Nanobody substitutions against a carrier domain from the Microgenomates group

A phenylalanine projects from a loop of the target, a carrier domain-containing protein from the Microgenomates group, and shares the binding site with a valine and several acidic residues. The structures and binding effects described here all come from computation, and none has been measured.

Target sequence: MDQTAQSIYKRIAEIVSEVTGSELSDVTPSADLHEDLGMSEIEIAMLVSHIEDEFEILLPKREVKRMMNVFEPVRVANLVELVLEEV

Starting nanobody: QVQLQESGGGLVQAGGSLRLSCAASERTDSILVMGWFRQAPGREREFLAQIFWSTGSTYYAESVKDRTTISRDNAKNTVYLEMNNLNADDTGIYFCAAFVRRYSSSRRRVNYWGQGTQVTVSS

Computed backbone of the complex, before any changes:
């Protein structure tokens, strides 16, 4: 992971840890928001809001809806890539 | 462990509607989300809809949202799928899925899948 992506990952991992109460060490790049981190609908909404505020971006609505689909994997690394595309 | 039993498949007329049900057995307090998927011959399994068990919040695939309804009956531990204005492209195997809490002290989750029910749309 390059230094820009590493910086974004580090901040996203902190946000996820704050929202879920998970240990920061459990928020790995490969961790799935649904099966691994058990994020609820409300927690995902909070995560999106914090990301948009932190990075001063708007995530595409289709990507946010996709994150609400608990049956489709969404890894922390996927979020990092999504934010990279928007900053 | 959750067991899922789909019913309501079969032959339907083009322009008609389908109504599927999926009964969940055992430990329904561990079910967080239920959903519906389908798979047409030669295609990947496609998400259709999901419903959050506690809140009733729903999410639909954009391609079907205008003609699809997911609903639940908590007393029967059953989720339903209704889809209107059917055409040949709706032919496929329809699967029920459940997103389940593995342990009360853990944030780990697991998916369970039904065996599927065939829906065939005739002209």
């Amino acid at each position: 992971m390059d230094q820009t992506a590493q910086s974004i990952y580090k901040r996203i991992a902190e946000i996820v840890s704050e929202v879920t109460g998970s240990e920061l060490s459990d928020v790995t790049p490969s961790a799935d928001l649904h099966e691994d981190l058990g994020m609820s609908e409300i927690e995902i909404a909070m995560l999106v809001s914090h990301i948009e505020d932190e990075f001063e971006i708007l995530l595409p609505k289709r990507e946010v809806k996709r994150m609400m689909n608990v049956f489709e994997p969404v890894r922390v690394a996927n979020l990092v890539e999504l934010v990279l595309e928007e900053v | 462990q959750v067991q899922l039993q789909e019913s309501g498949g079969g032959l339907v007329q083009a322009g008609g509607s389908l109504r599927l049900s999926c009964a969940a057995s055992e430990r329904t307090d561990s079910i967080l989300v239920m959903g519906w998927f389908r798979q047409a011959p030669g295609r990947e399994r496609e998400f259709l809809a999901q419903i959050f068990w506690s809140t009733g919040s729903t999410y639909y695939a954009e391609s079907v949202k205008d003609r699809t309804t997911i609903s639940r009956d908590n007393a029967k531990n059953t989720v339903y799928l209704e889809m209107n204005n059917l055409n040949a492209d709706d032919t496929g195997i329809y699967f029920c899925a459940a997103f389940v809490r593995r342990y009360s002290s853990s944030r780990r989750r697991v998916n369970y899948w039904g065996q599927g029910t065939q829906v065939t749309v005739s002209s």

Residues are numbered sequentially along each chain, without an antibody numbering scheme. In the starting model, the binder's V33, F37, A97, F99 and N111 surround that phenylalanine, the target's F71. CDR2 faces the target's E41 and M68 through V70, while CDR3 runs along its loop from H34 to G38. Each candidate is made from the running best and compared with it.

1. The F52I variant is predicted to bind far less tightly than the running best, here the starting design. The binder's F52, in CDR2, rests against the target's E41 and V70. With isoleucine there, no reliable arrangement of the complex emerges, so there are no new contacts to examine. A shorter, branched side chain may be unable to cover the surface that the flat ring spans.

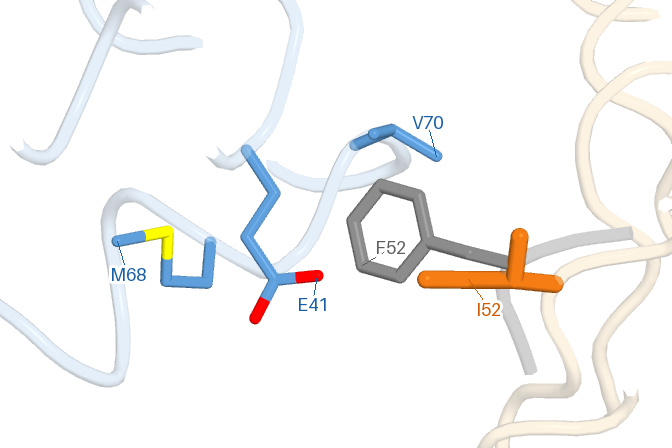
Close-up of F52I near the target's E41, M68 and V70, with the old side chain gray, the new one orange and target residues blue. These views use one predicted model apiece and draw its polar contacts as dashes; the text goes by what most predictions agree on, which may be fewer bonds.

2. With F52R, the binder is expected to underperform the running best. Arginine forms a salt bridge with the target's E41 and a hydrogen bond to its M68 backbone, but gives up V70. The binder's Y59 also shifts, leaving E41 and M68 for N69. Together with the isoleucine result, this suggests that the aromatic ring matters more here than a complementary charge.

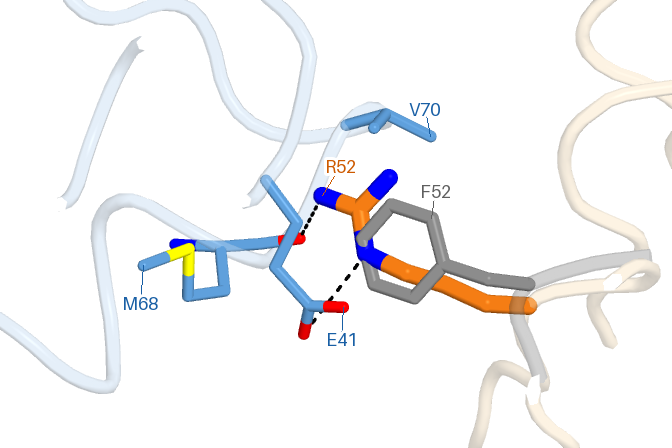
F52R with the target's E41, M68 and V70.

3. T55I lowers the predicted affinity. Threonine and isoleucine at this CDR2 position both only graze the target's E41, so the contacts do not explain the loss. A purely nonpolar side chain may simply be a poor neighbor for a carboxylate.

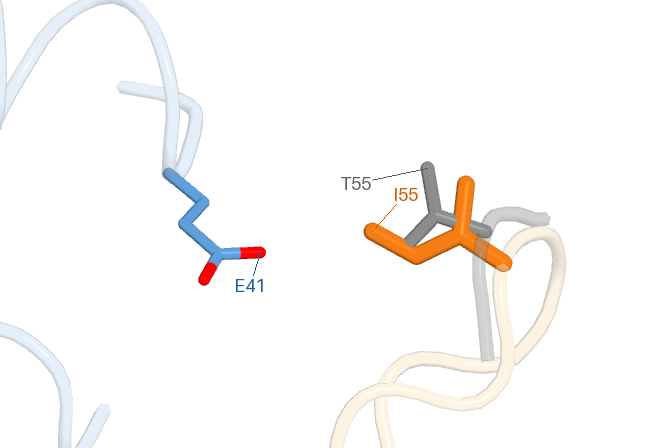
T55I beside the target's E41.

4. For S57L, modelled binding gets worse. The hydroxyl of the binder's S57, also in CDR2, hydrogen-bonds to the target's E41. Leucine has no side-chain donor and makes only marginal contact, so the lost bond is a likely cause.

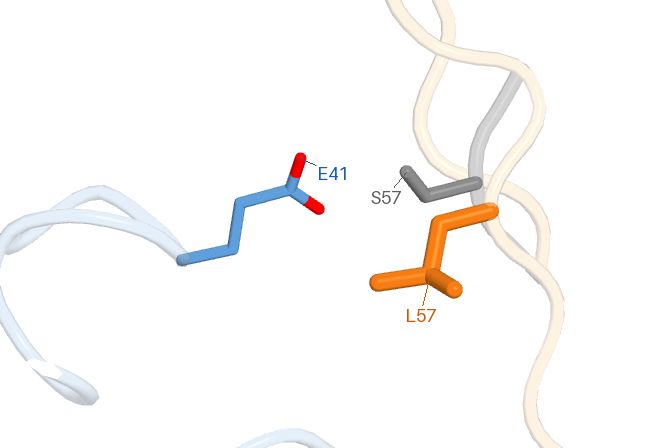
S57L beside the target's E41.

5. G35W is predicted to be much weaker than the running best. The binder's G35, at the end of CDR1, lies just within reach of the target's F71, and the tryptophan variant yields no dependable model of the complex. Replacing the smallest residue with the largest probably crowds the space that receives F71.

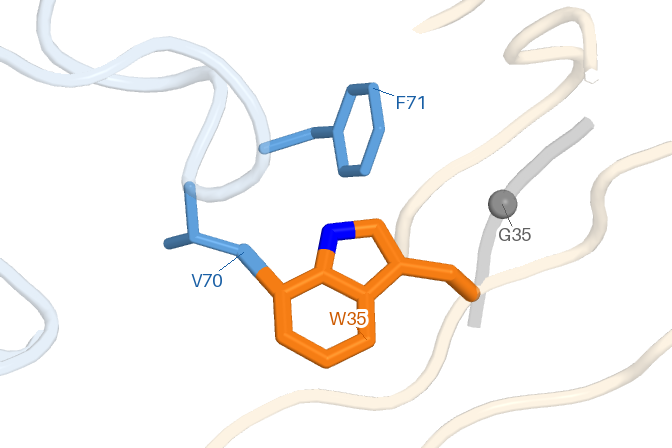
G35W near the target's V70 and F71.

6. With Y59I introduced, the computed affinity rises. In CDR2, tyrosine hydrogen-bonds to the target's E41 and leans on M68. Isoleucine drops that bond, keeps M68 and adds contact with the target's K65, while the binder's F52 loses touch with V70. An aliphatic side chain plausibly fits the methionine and the hydrocarbon stem of the lysine well enough to outweigh these losses. Y59I is carried forward.

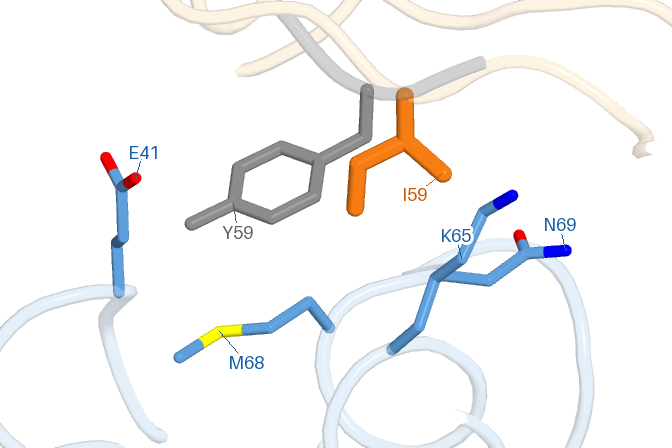
Y59I among the target's E41, K65, M68 and N69.

7. The V33A/F99L/R109S variant is predicted to bind more tightly than the running best. A33 in CDR1 keeps the target's V70 but releases F71, and L99 in CDR3 keeps H34 and V70 but releases E35 and F71. S109 retains the backbone-to-backbone hydrogen bond with the target's E35 while giving up G38. Elsewhere, the binder's L32 reaches G38, its Q50 and F52 settle against V70, and its F47 and Q50 leave N69. Smaller side chains may let the surfaces seat better, although no single substitution can be credited. All three join Y59I in the running best.

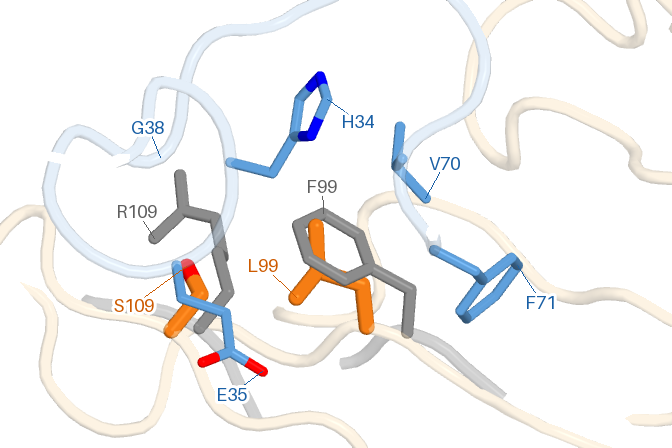
F99L and R109S with the target's H34, E35, G38, V70 and F71.

8. With S57H/L99V/R107S, the binder is expected to fall far short of the running best. H57 still hydrogen-bonds to the target's E41, and V99 trades H34 for F71. The greatest change is in CDR3, where R107 hydrogen-bonds to the backbone of the target's T20, L37 and G38 and forms a salt bridge with E43. Serine keeps only the bond between its own backbone and G38. The binder's R101 picks up E43, but its L32 loses G38 and its A33 and Q50 lose packing against V70. The missing arginine is the leading suspect, though it is not tested alone.

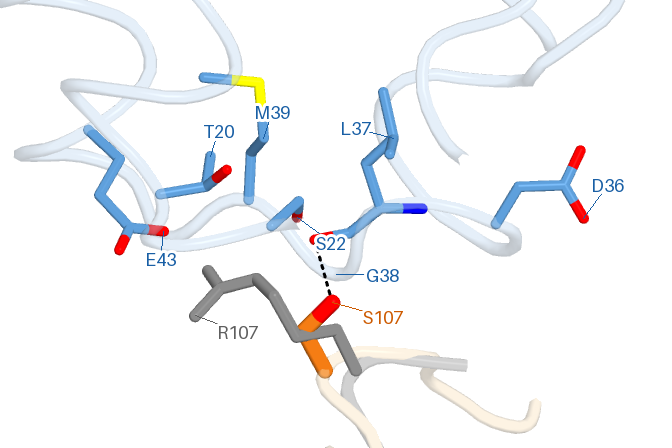
R107S with the target's T20, L37, G38 and E43.

9. S57T/R107G/N111D sharply reduces the predicted affinity. T57 preserves the hydrogen bond to the target's E41, while G107 retains only the backbone link to G38. In CDR3, D111 stays against the target's F71 but replaces a hydrogen bond to E35 with a nearby like charge. Both that repulsion and the loss of the arginine's contacts could contribute.

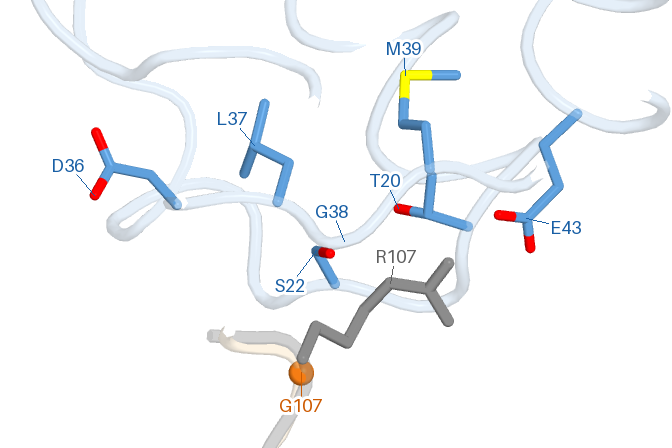
R107G with the target's T20, L37, G38 and E43.

10. For A33L/A97W/R108N, modelled binding gets much worse. Beforehand, the binder's A33 meets the target's V70, its A97 in CDR3 meets F71, and its R108 only skirts E35 and D36. Afterward, the binder cannot be placed with any certainty. Enlarging both alanines probably overfills the space around V70 and F71, but an effect of R108N cannot be excluded.

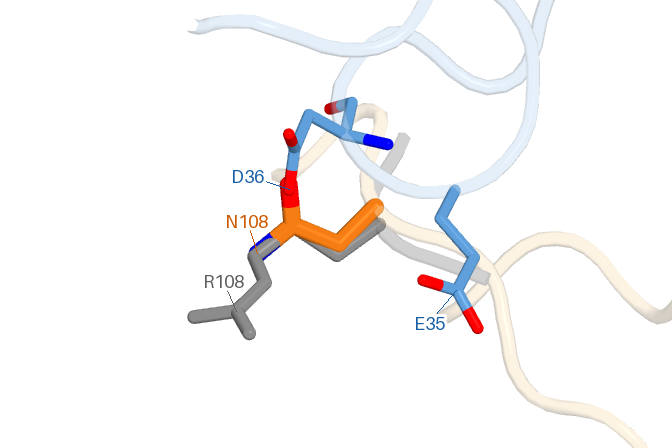
R108N near the target's E35 and D36.

11. N111L is predicted to bind about as well as the running best. Asparagine hydrogen-bonds to the target's E35 and touches F71, whereas leucine keeps only F71. Either the bond is worth little or a more hydrophobic contact with the ring makes up for it. The running best keeps N111.

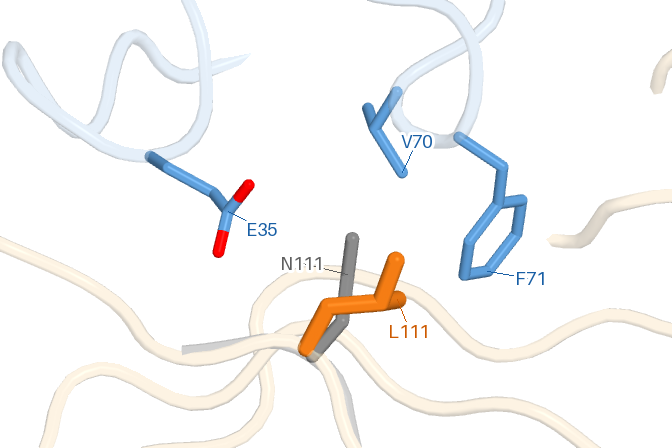
N111L with the target's E35, V70 and F71.

12. With M34I introduced, the computed affinity holds roughly steady. Both side chains at this CDR1 position are at the fringe of the target's F71, and the binder's F47 regains contact with N69. A conservative exchange at the margin appears to matter little, and M34 stays.

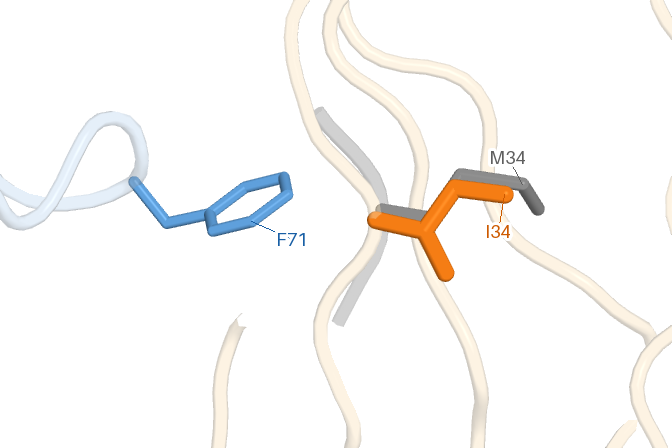
M34I near the target's F71.

13. The Q50E/R107H/R108T variant is predicted to bind far less tightly than the running best. In CDR2, E50 keeps the hydrogen bond to the target's V70 backbone but loses the one to M68. H107 touches the target's S22 and keeps the backbone link to G38, yet gives up T20, L37 and E43. T108 comes against D36. Any of the three may share the blame, and all make the binder less positive opposite an acidic site.

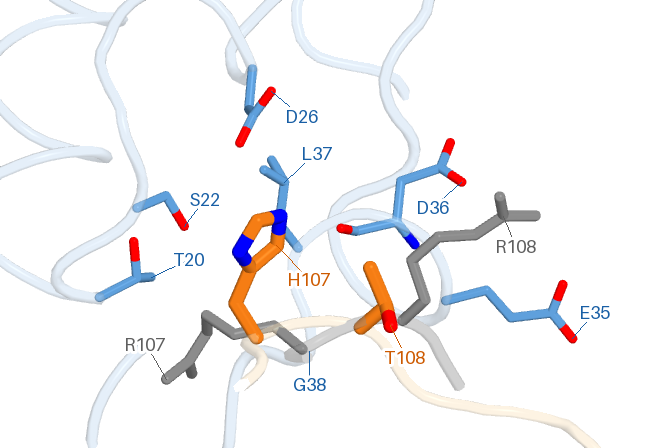
R107H and R108T with the target's T20, S22, D36, L37 and G38.

14. With L32N, the binder is expected to outbind the running best. In CDR1, leucine lies against the target's G38, whereas asparagine hydrogen-bonds to the backbone of M39. An amide likely suits this exposed stretch of main chain better than a hydrocarbon does. The gain comes even though the binder's R101 and the backbone of its R107 lose hydrogen bonds to G38. L32N is carried forward.

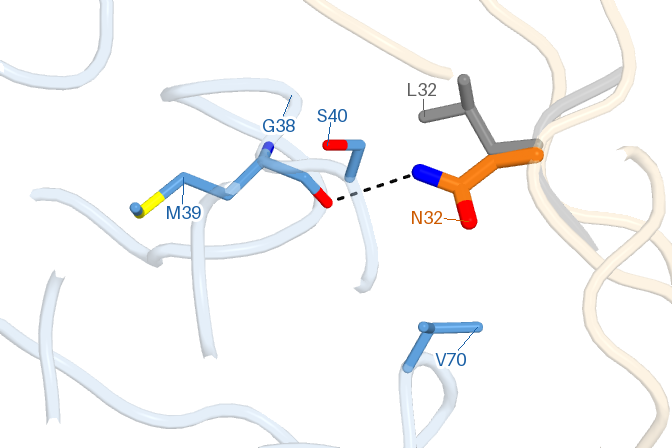
L32N with the target's G38, M39, S40 and V70.

15. A98W weakens predicted binding. At this CDR3 position, tryptophan comes no closer to real contact with the target's F71 than alanine does. The binder's L99 gains F71, but its A33 loses V70 and its N111 loses the hydrogen bond to E35. The added bulk seems to disturb its neighbors without supplying an interface of its own.

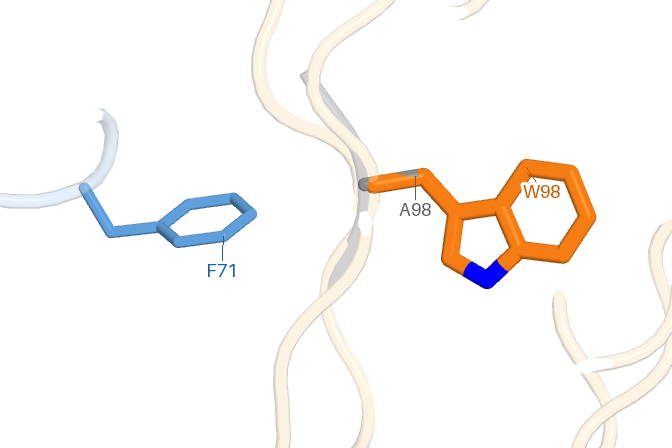
A98W near the target's F71.

16. For F52I/S57G/R107S, modelled binding gets much worse, and no trustworthy complex is obtained. The substitutions remove the ring that covers the target's E41, M68 and V70, a hydroxyl bonded to E41, and the arginine that reaches T20, L37, G38 and E43. F52I alone was already very damaging in the starting design, so the result says little about the other two.

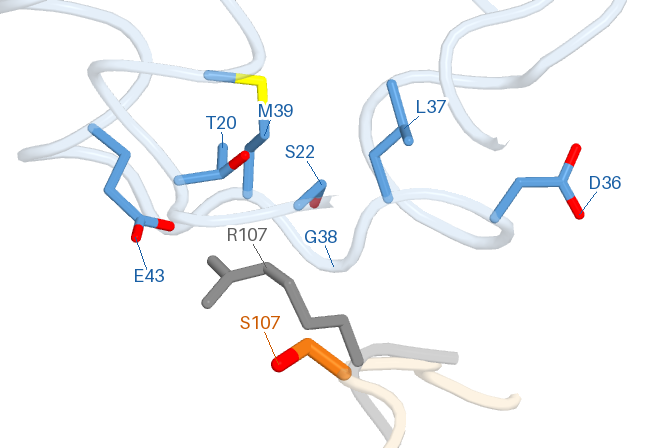
R107S with the target's T20, L37, G38 and E43.

The best design overall is candidate 14, which carries L32N/V33A/Y59I/F99L/R109S. It is predicted to bind far better than the starting nanobody, and its interface is modelled with confidence.

Final nanobody: QVQLQESGGGLVQAGGSLRLSCAASERTDSINAMGWFRQAPGREREFLAQIFWSTGSTIYAESVKDRTTISRDNAKNTVYLEMNNLNADDTGIYFCAALVRRYSSSRRSVNYWGQGTQVTVSS

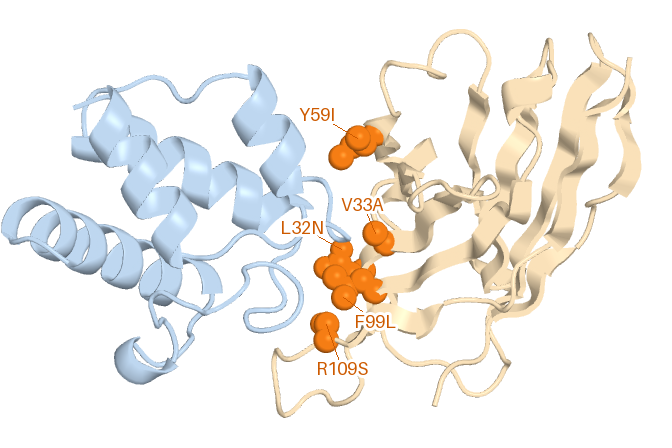
The whole final complex, with the target pale blue, the binder pale orange and side chains that differ from the start as orange spheres.

The predictions favor a binder that encloses the target's V70 and F71 without crowding them, using F37 and Q50 alongside small or moderate side chains such as A33, G35, A97 and L99. Across the target's E41, M68 and V70, they favor an aromatic ring at binder position 52, with hydroxyls at 55 and 57 to hydrogen-bond to E41. The target's K65 and M68 suit an aliphatic residue at binder position 59, and the same lysine forms a salt bridge with the binder's framework E62.

Along the target's exposed backbone, the predictions favor asparagine at binder position 32 for M39 and arginine at 107 for T20, L37, G38 and E43. Every candidate lacking that arginine fares far worse, though always in company with other substitutions. Binder positions 34 and 111 tolerate isoleucine and leucine, respectively. The changes to avoid are loss of the ring at 52, nonpolar replacements at 55 and 57, tryptophan at 35 or 98 and, less certainly, extra bulk at 33 and 97 or new negative charge facing this acidic site.